# Nanobody variants against steroid delta-isomerase

Our target is bacterial steroid delta-isomerase: MRAAMQEYIDAFNRRDAEAVIALYADDASVEDPVGTEPKVGIEAIAEFYRYSVGLGAELSLVAPIRTSHANSAAMAFDVQVTLEQGPCLIRVIDVMTFNEAGKFTSMRAYWGPGDMAFQPAD

Our starting binder is this nanobody, numbered sequentially along its chain: QLQLVESGGGLVQAGGSMRLSCAASGSIIGAYMGWHRQAPGKQRELVAAINAYEIYYDDSVKGRFTISRDNTKNTVYLQMNSLKVEDTAVYYCARLDFRGLDVRFYWGQGTQVTVSS

Co-folded model of the target and the binder:
Amino acid sequence: MRAAMQEYIDAFNRRDAEAVIALYADDASVEDPVGTEPKVGIEAIAEFYRYSVGLGAELSLVAPIRTSHANSAAMAFDVQVTLEQGPCLIRVIDVMTFNEAGKFTSMRAYWGPGDMAFQPAD
Amino acid sequence: QLQLVESGGGLVQAGGSMRLSCAASGSIIGAYMGWHRQAPGKQRELVAAINAYEIYYDDSVKGRFTISRDNTKNTVYLQMNSLKVEDTAVYYCARLDFRGLDVRFYWGQGTQVTVSS
């Protein structure tokens, strides 16, 4: 579980969308942020990450990855990204569930408008 | 194309109250709606946000400002009480649409709020 969570961060930072997609089971779901339309199944997930990774975000863990006594893990990280209105830091918590093959079966990303901090342009 | 039109701004004395309205050209059901403000020489900052499940307030306005919405009128309100000179800014209504990190802001034109001492 921990290694897969770390690879999610590393692959995103490498701009390697296919490496991110490869972490998912074919029947997985992605809800990012929680409260928006989930992406269900590997085709929807692939489309989502090919776009998202292309935005050029930089992800940085802010605490050690948390595992559990079950098939779930969570991580807290900051996202540095440039949006239409300028550079923004977004505080995110991802929670993943896993199958027995070690693939993600679900991802839920927790962040809202209050977790976004716009920064001065350099 | 979604349009947001703010109204209700103006001049008010410190300690006074004012209510801002934001009329949307389309449905706001299920949307993240917010009020931002920009004081002269400062960056635009989030003041309050609302969706179906939660309301957020910046600490500087908590207890004084109330965000609400009327889904039948596609309108968001900001009730501002106990106004301070520091609340002087252009207030912008916003809708946030999310597709992961693809966050799209739809802004209104802004309404000036001036708080005099």

However plausible they look, the structures and binding effects we discuss are all computed, not measured.

## 1. p.Ala31Tyr

We begin in the binder's CDR1 with p.Ala31Tyr, replacing an alanine that has no lasting contact with the target. When we assess binding, the variant is predicted to bind more strongly than the starting design, and it becomes our incumbent, the best design so far.

Tyr31 makes no lasting contact either. Elsewhere, binder Phe98 gains target Met116 and binder Leu101 gains target Leu55, while other contacts disappear. The effect may be indirect; the contacts do not explain it.

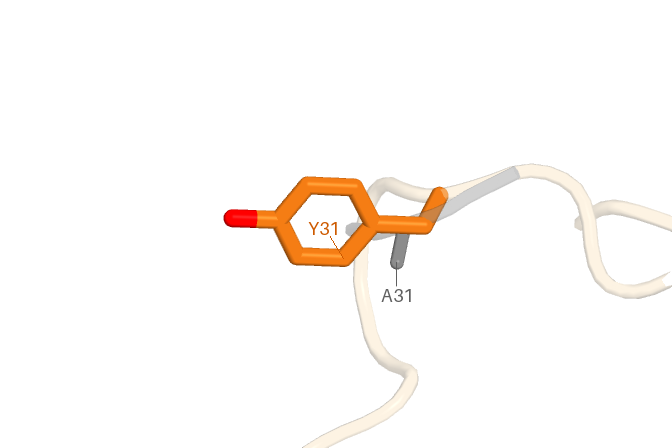
Here is p.Ala31Tyr, with the old side chain gray and the new one orange; target residues, blue in these close-ups, are too distant to appear. Each close-up shows one of several predicted models, with close polar atoms joined by dashes; a bond that most other predictions lack is treated as absent in the text.

## 2. p.Gly100Tyr and p.Arg104Lys

Next come p.Gly100Tyr and p.Arg104Lys, both in CDR3. Gly100 forms a backbone-to-backbone hydrogen bond with target Asp32, while Arg104 only grazes target Glu84. This variant shows much poorer predicted binding, so the incumbent stays.

The binder cannot be placed reliably on the target. A bulky ring may not fit where glycine approaches so closely, but we cannot separate the two substitutions.

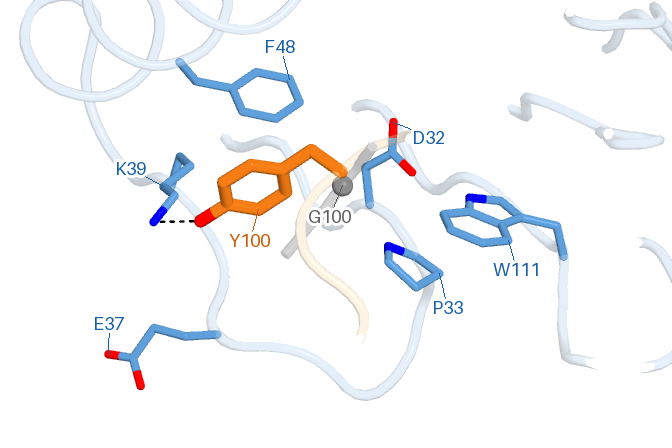
We see p.Gly100Tyr with target Asp32, Pro33, Phe48 and Trp111.

## 3. p.Leu101Arg

The substitution p.Leu101Arg replaces a CDR3 leucine that rests against target Leu55 and Val79. When we model it, it appears to impair binding, and we keep leucine.

Arg101 forms salt bridges with target Asp32 and Asp94 and lies against Phe77, Val79 and Trp111. That sounds attractive, but burying a charge means stripping away its water. In these largely hydrophobic surroundings, the salt bridges probably do not repay that cost.

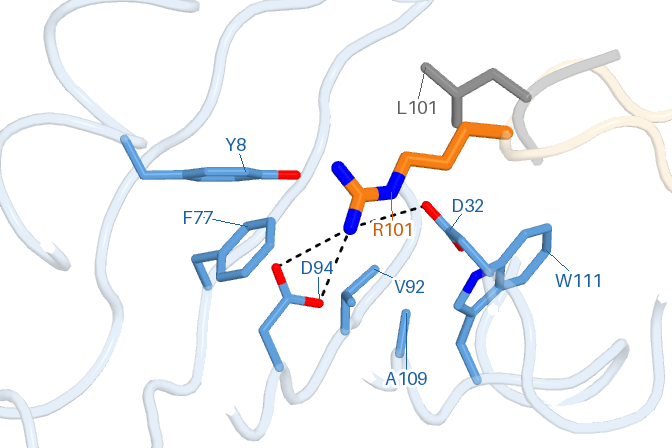
This is p.Leu101Arg among target Asp32, Phe77, Asp94 and Trp111.

## 4. p.Ala49Leu and p.Gly100Ala

Now consider p.Ala49Leu with p.Gly100Ala. Ala49, in CDR2, touches target Pro113, and Gly100 has its backbone bond to target Asp32. With both in place, predicted binding falls sharply, and neither is kept.

We have no trustworthy arrangement to inspect. Both substitutions enlarge a small interface residue, so crowding at either site could be responsible.

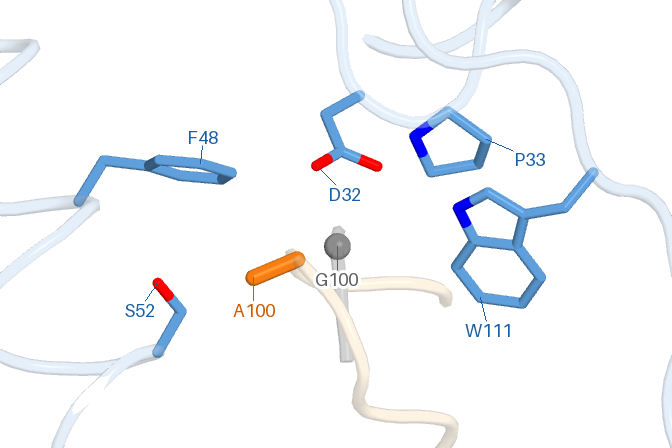
Here p.Gly100Ala appears with target Asp32, Phe48, Ser52 and Trp111.

## 5. p.Ala49Trp

With p.Ala49Trp, only the alanine facing target Pro113 changes. Computed binding after this substitution is far worse than the incumbent's, so alanine stays.

Trp49 still touches Pro113, but binder Leu46 loses that proline, binder Tyr56 loses target Gly114, and binder Leu101 loses target Leu55. Aromatic rings often sit well against proline, yet this one likely wedges the surrounding surfaces apart.

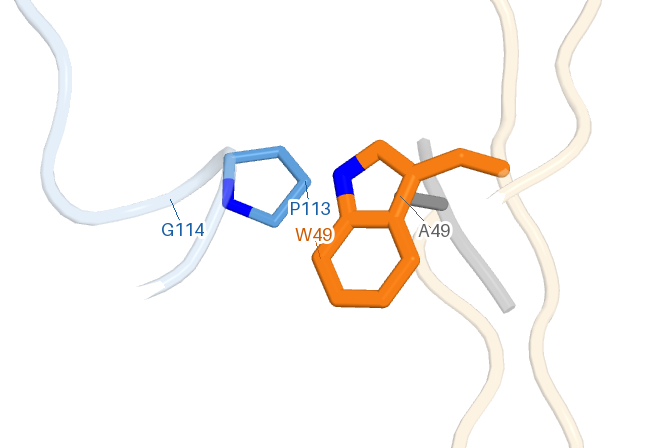
We see p.Ala49Trp beside target Pro113 and Gly114.

## 6. p.Gly100Ser and p.Phe105Met

Back in CDR3, p.Gly100Ser accompanies p.Phe105Met. The glycine bonds to the backbone of target Asp32, and the phenylalanine leans on target Gln85 and Phe118. Bearing these substitutions, the binder is expected to bind far less strongly, and we set them aside.

The complex is too uncertain to read. Even serine may be too large at position 100, although losing the aromatic ring at 105 could also matter.

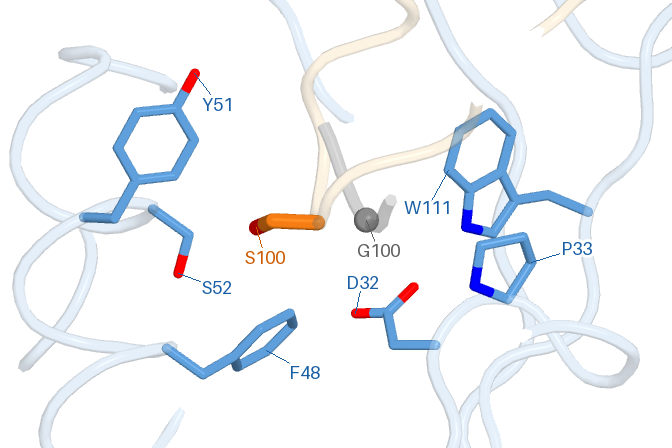
This view shows p.Gly100Ser with target Asp32, Phe48, Tyr51 and Ser52.

## 7. p.Leu101Pro

Next, p.Leu101Pro replaces the leucine lying against target Leu55 and Val79. Assessed for binding, this variant is predicted to be far weaker than the incumbent, which stands.

No dependable binding geometry emerges. Proline is nonpolar, but it lacks leucine's reach and restricts the backbone, so it may both leave a gap and distort CDR3.

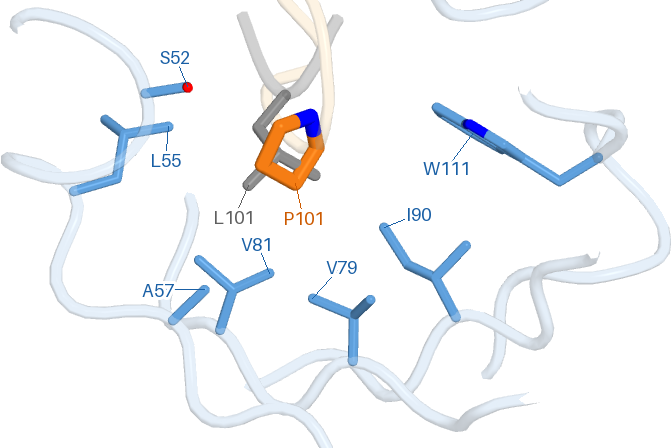
Here is p.Leu101Pro near target Leu55, Val79, Val81 and Trp111.

## 8. p.Leu101Lys and p.Val103Lys

This variant combines p.Leu101Lys and p.Val103Lys. Leu101 touches target Leu55 and Val79; Val103 touches target Leu83, Trp111 and Met116, and its backbone hydrogen-bonds to Gln85. The variant shows much poorer modelled binding and is dropped.

Its position on the target is unresolved. Two positive charges plausibly suit this hydrophobic surface badly, though we cannot divide the loss between them.

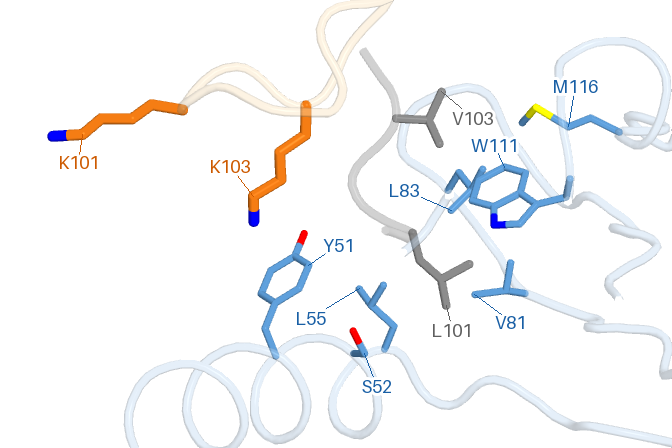
Laid onto the incumbent's pose, p.Leu101Lys and p.Val103Lys appear with target Leu55, Leu83, Trp111 and Met116.

## 9. p.Arg99Asn

We turn to p.Arg99Asn. In the incumbent, this CDR3 arginine only brushes target Asp32 and Phe48. Once modelled, the substitution appears to enhance binding, and Asn99 joins Tyr31 in a new incumbent.

Asn99 hydrogen-bonds to target Lys39. A short, neutral amide can accept a bond from lysine, and is probably a better neighbor for it than a long side chain carrying another positive charge.

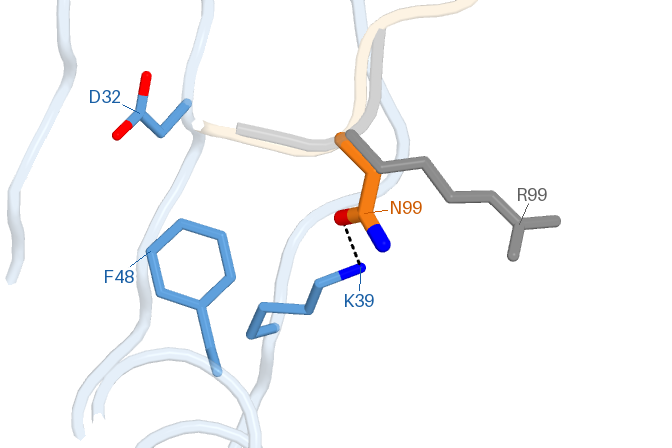
We see p.Arg99Asn with target Asp32, Lys39 and Phe48.

## 10. p.Asp102Pro

Further along CDR3, p.Asp102Pro replaces an aspartate that lies against Tyr51 in a target helix. With proline in place, predicted binding falls steeply, so we retain aspartate.

There is no reliable structure to explain this. Proline removes a backbone hydrogen-bond donor and limits rotation, which might keep the loop from taking its binding shape.

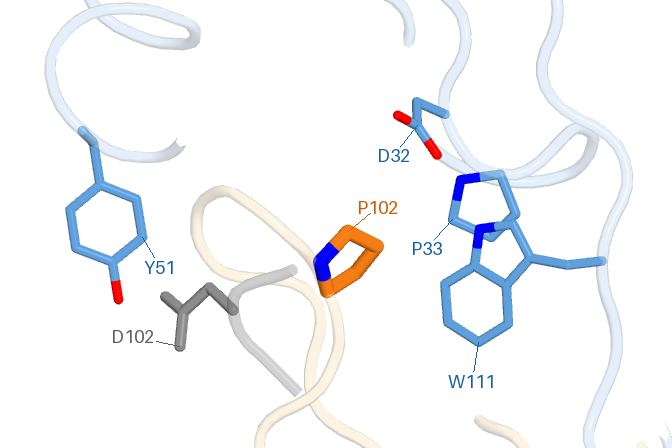
This is p.Asp102Pro with target Asp32, Pro33, Tyr51 and Trp111.

## 11. p.Asp102Phe and p.Val103Tyr

Now we have p.Asp102Phe together with p.Val103Tyr. The aspartate meets target Tyr51, and the valine meets target Leu83, Trp111 and Met116. Computed binding after these substitutions is far worse than the incumbent's, and neither goes forward.

The variant's contacts cannot be assigned with confidence. Two adjacent rings may overfill the site, but either substitution alone could account for the loss.

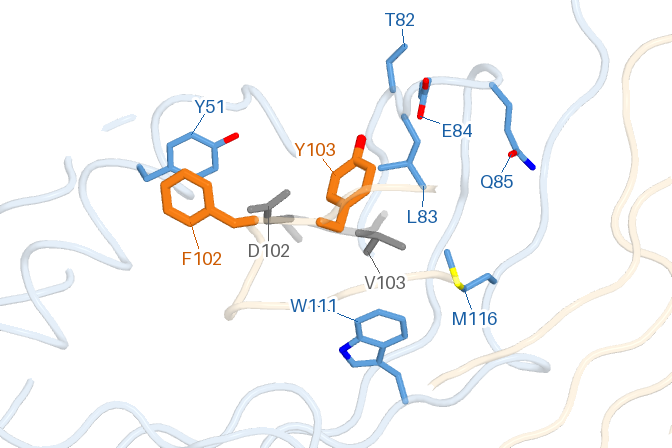
Here p.Asp102Phe and p.Val103Tyr appear with target Tyr51, Leu83, Trp111 and Met116.

## 12. p.Leu96Ile

Near the start of CDR3, p.Leu96Ile changes a leucine that touches target Pro113. Bearing this substitution, the binder is predicted to bind with roughly unchanged strength, so the incumbent keeps its place.

Ile96 preserves the proline contact, and binder Phe98 picks up target Gly112. This position seems to accept either branching pattern in a hydrophobic side chain of this size.

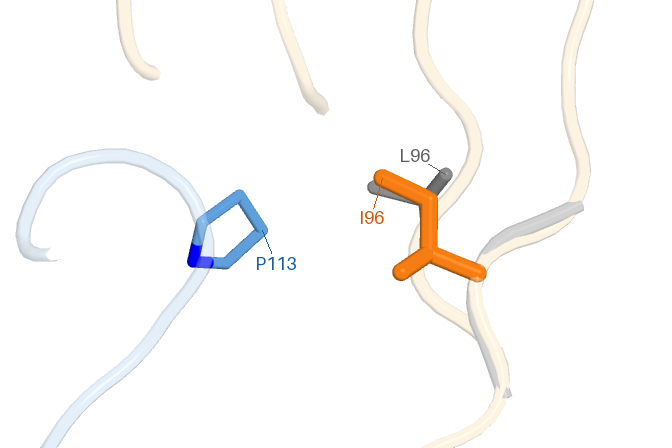
We see p.Leu96Ile beside target Pro113.

## 13. p.Glu54Asp and p.Phe105Tyr

Here p.Glu54Asp in CDR2 is paired with p.Phe105Tyr in CDR3. Glu54 has no persistent target contact, while Phe105 rests on target Gln85 and Phe118. On assessment, the variant is predicted to bind more strongly than the incumbent, and we carry both substitutions forward.

Asp54 likewise has no persistent contact. Tyr105 no longer touches Phe118, but stays against Gln85 and hydrogen-bonds to it. A ring with an added hydroxyl is a plausible match for that amide, though neither substitution is tested alone, so the credit belongs to the pair.

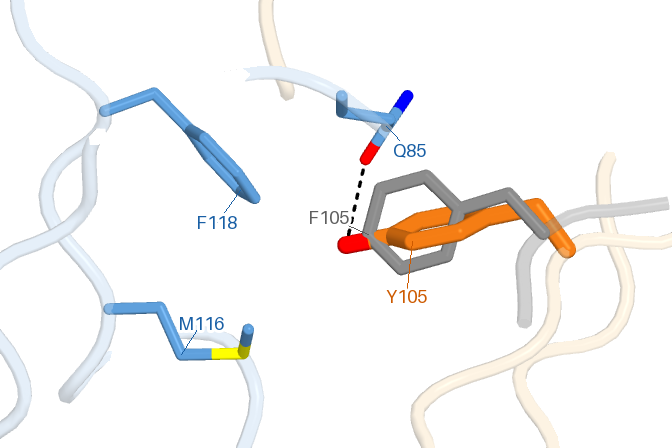
This view shows p.Phe105Tyr with target Gln85, Met116 and Phe118.

## 14. p.Leu96Ile

We meet p.Leu96Ile again, now in the updated incumbent, where Leu96 still touches target Pro113. The variant shows essentially unchanged predicted binding, and leucine stays.

As before, isoleucine holds the proline contact and binder Phe98 gains target Gly112. Notice that an extra contact need not bring an advantage.

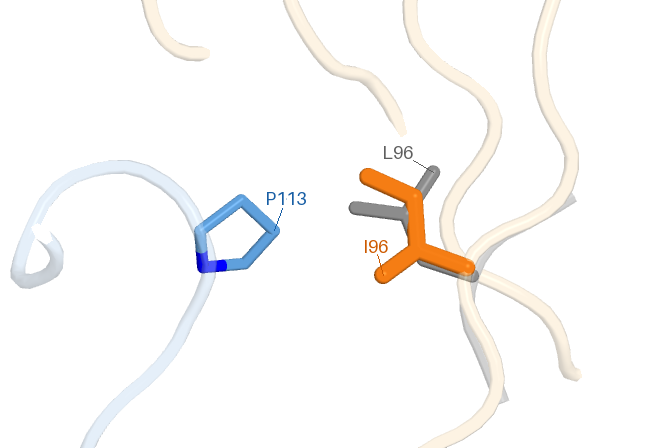
Here is p.Leu96Ile with target Pro113.

## 15. p.Asn99Tyr

The substitution p.Asn99Tyr replaces the asparagine that hydrogen-bonds to target Lys39. In the model, it appears to impair binding, so we keep asparagine.

Tyr99 lies against target Lys39, Phe48 and Tyr51, but the hydrogen bond is gone. Binder Leu101 also loses target Leu55, and binder Val103 loses target Trp111 and Met116. The ring probably makes its own contacts at the expense of the loop's overall fit.

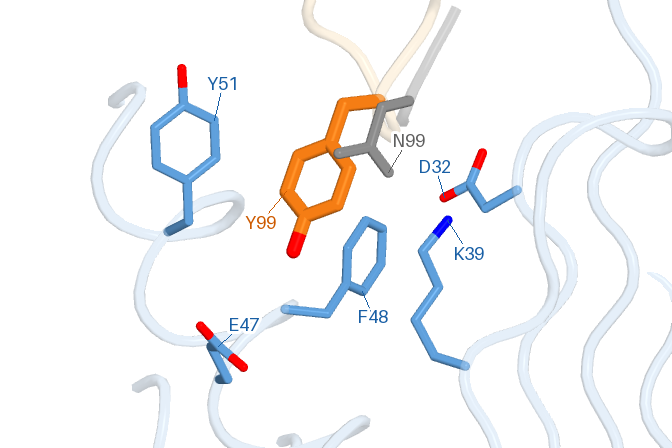
We see p.Asn99Tyr with target Lys39, Phe48 and Tyr51.

## 16. p.Gly100His

With p.Gly100His, the glycine bonded to the backbone of target Asp32 changes on its own. With histidine in place, predicted binding falls a long way, and glycine stays.

His100 keeps the backbone bond, adds hydrogen bonds to target Asp32 and Ser52, and touches Phe12 and Phe48. However, binder Asn99, Leu101 and Asp102 lose target Lys39, Leu55 and Tyr51, respectively. A side chain here likely shifts the loop out of its preferred seat, which would also fit the paired variants carrying tyrosine, alanine or serine at this position.

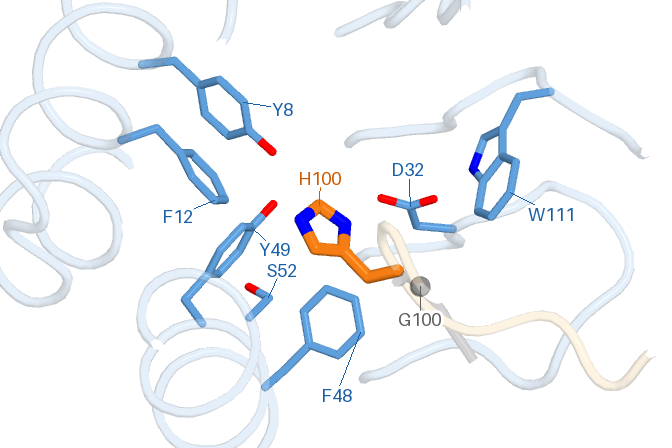
This is p.Gly100His among target Phe12, Asp32, Phe48 and Ser52.

## What this target wants from a binder

Our best design overall is variant 13, which carries p.Ala31Tyr, p.Glu54Asp, p.Arg99Asn and p.Phe105Tyr. It is predicted to bind far better than the start, and its interface is modelled with confidence.

Here is its sequence: QLQLVESGGGLVQAGGSMRLSCAASGSIIGYYMGWHRQAPGKQRELVAAINAYDIYYDDSVKGRFTISRDNTKNTVYLQMNSLKVEDTAVYYCARLDFNGLDVRYYWGQGTQVTVSS

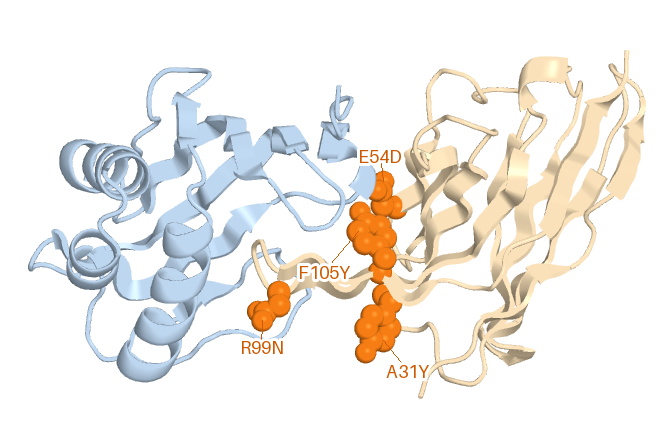
The whole complex shows the target in pale blue and the binder in pale orange, with side chains that differ from the start as orange spheres.

The predictions favor a close, largely nonpolar fit around target Pro113, supplied by binder Tyr32, Leu46, Ala49, Leu96 and Phe98, with binder Tyr56 against the neighboring Gly114. Alanine suits position 49 far better than tryptophan, while 96 takes leucine or isoleucine.

CDR3 carries the rest. Its Phe98 also reaches target Pro33, Trp111 and Met116. The predictions favor a compact amide at 99 for target Lys39, glycine at 100 for the backbone of target Asp32, and aliphatic side chains at 101 and 103 for target Leu55, Val79, Trp111 and Met116. Asp102 remains against target Tyr51. Tyr105, bonding to target Gln85, is favored in combination with Asp54, and Tyr31 is favored for reasons the contacts leave open.

They argue against any of the tested side chains at 100, proline at 101 or 102, positive charge at 101, and paired aromatic rings at 102 and 103. Above all, they favor keeping the whole loop seated over collecting more contacts at a single position.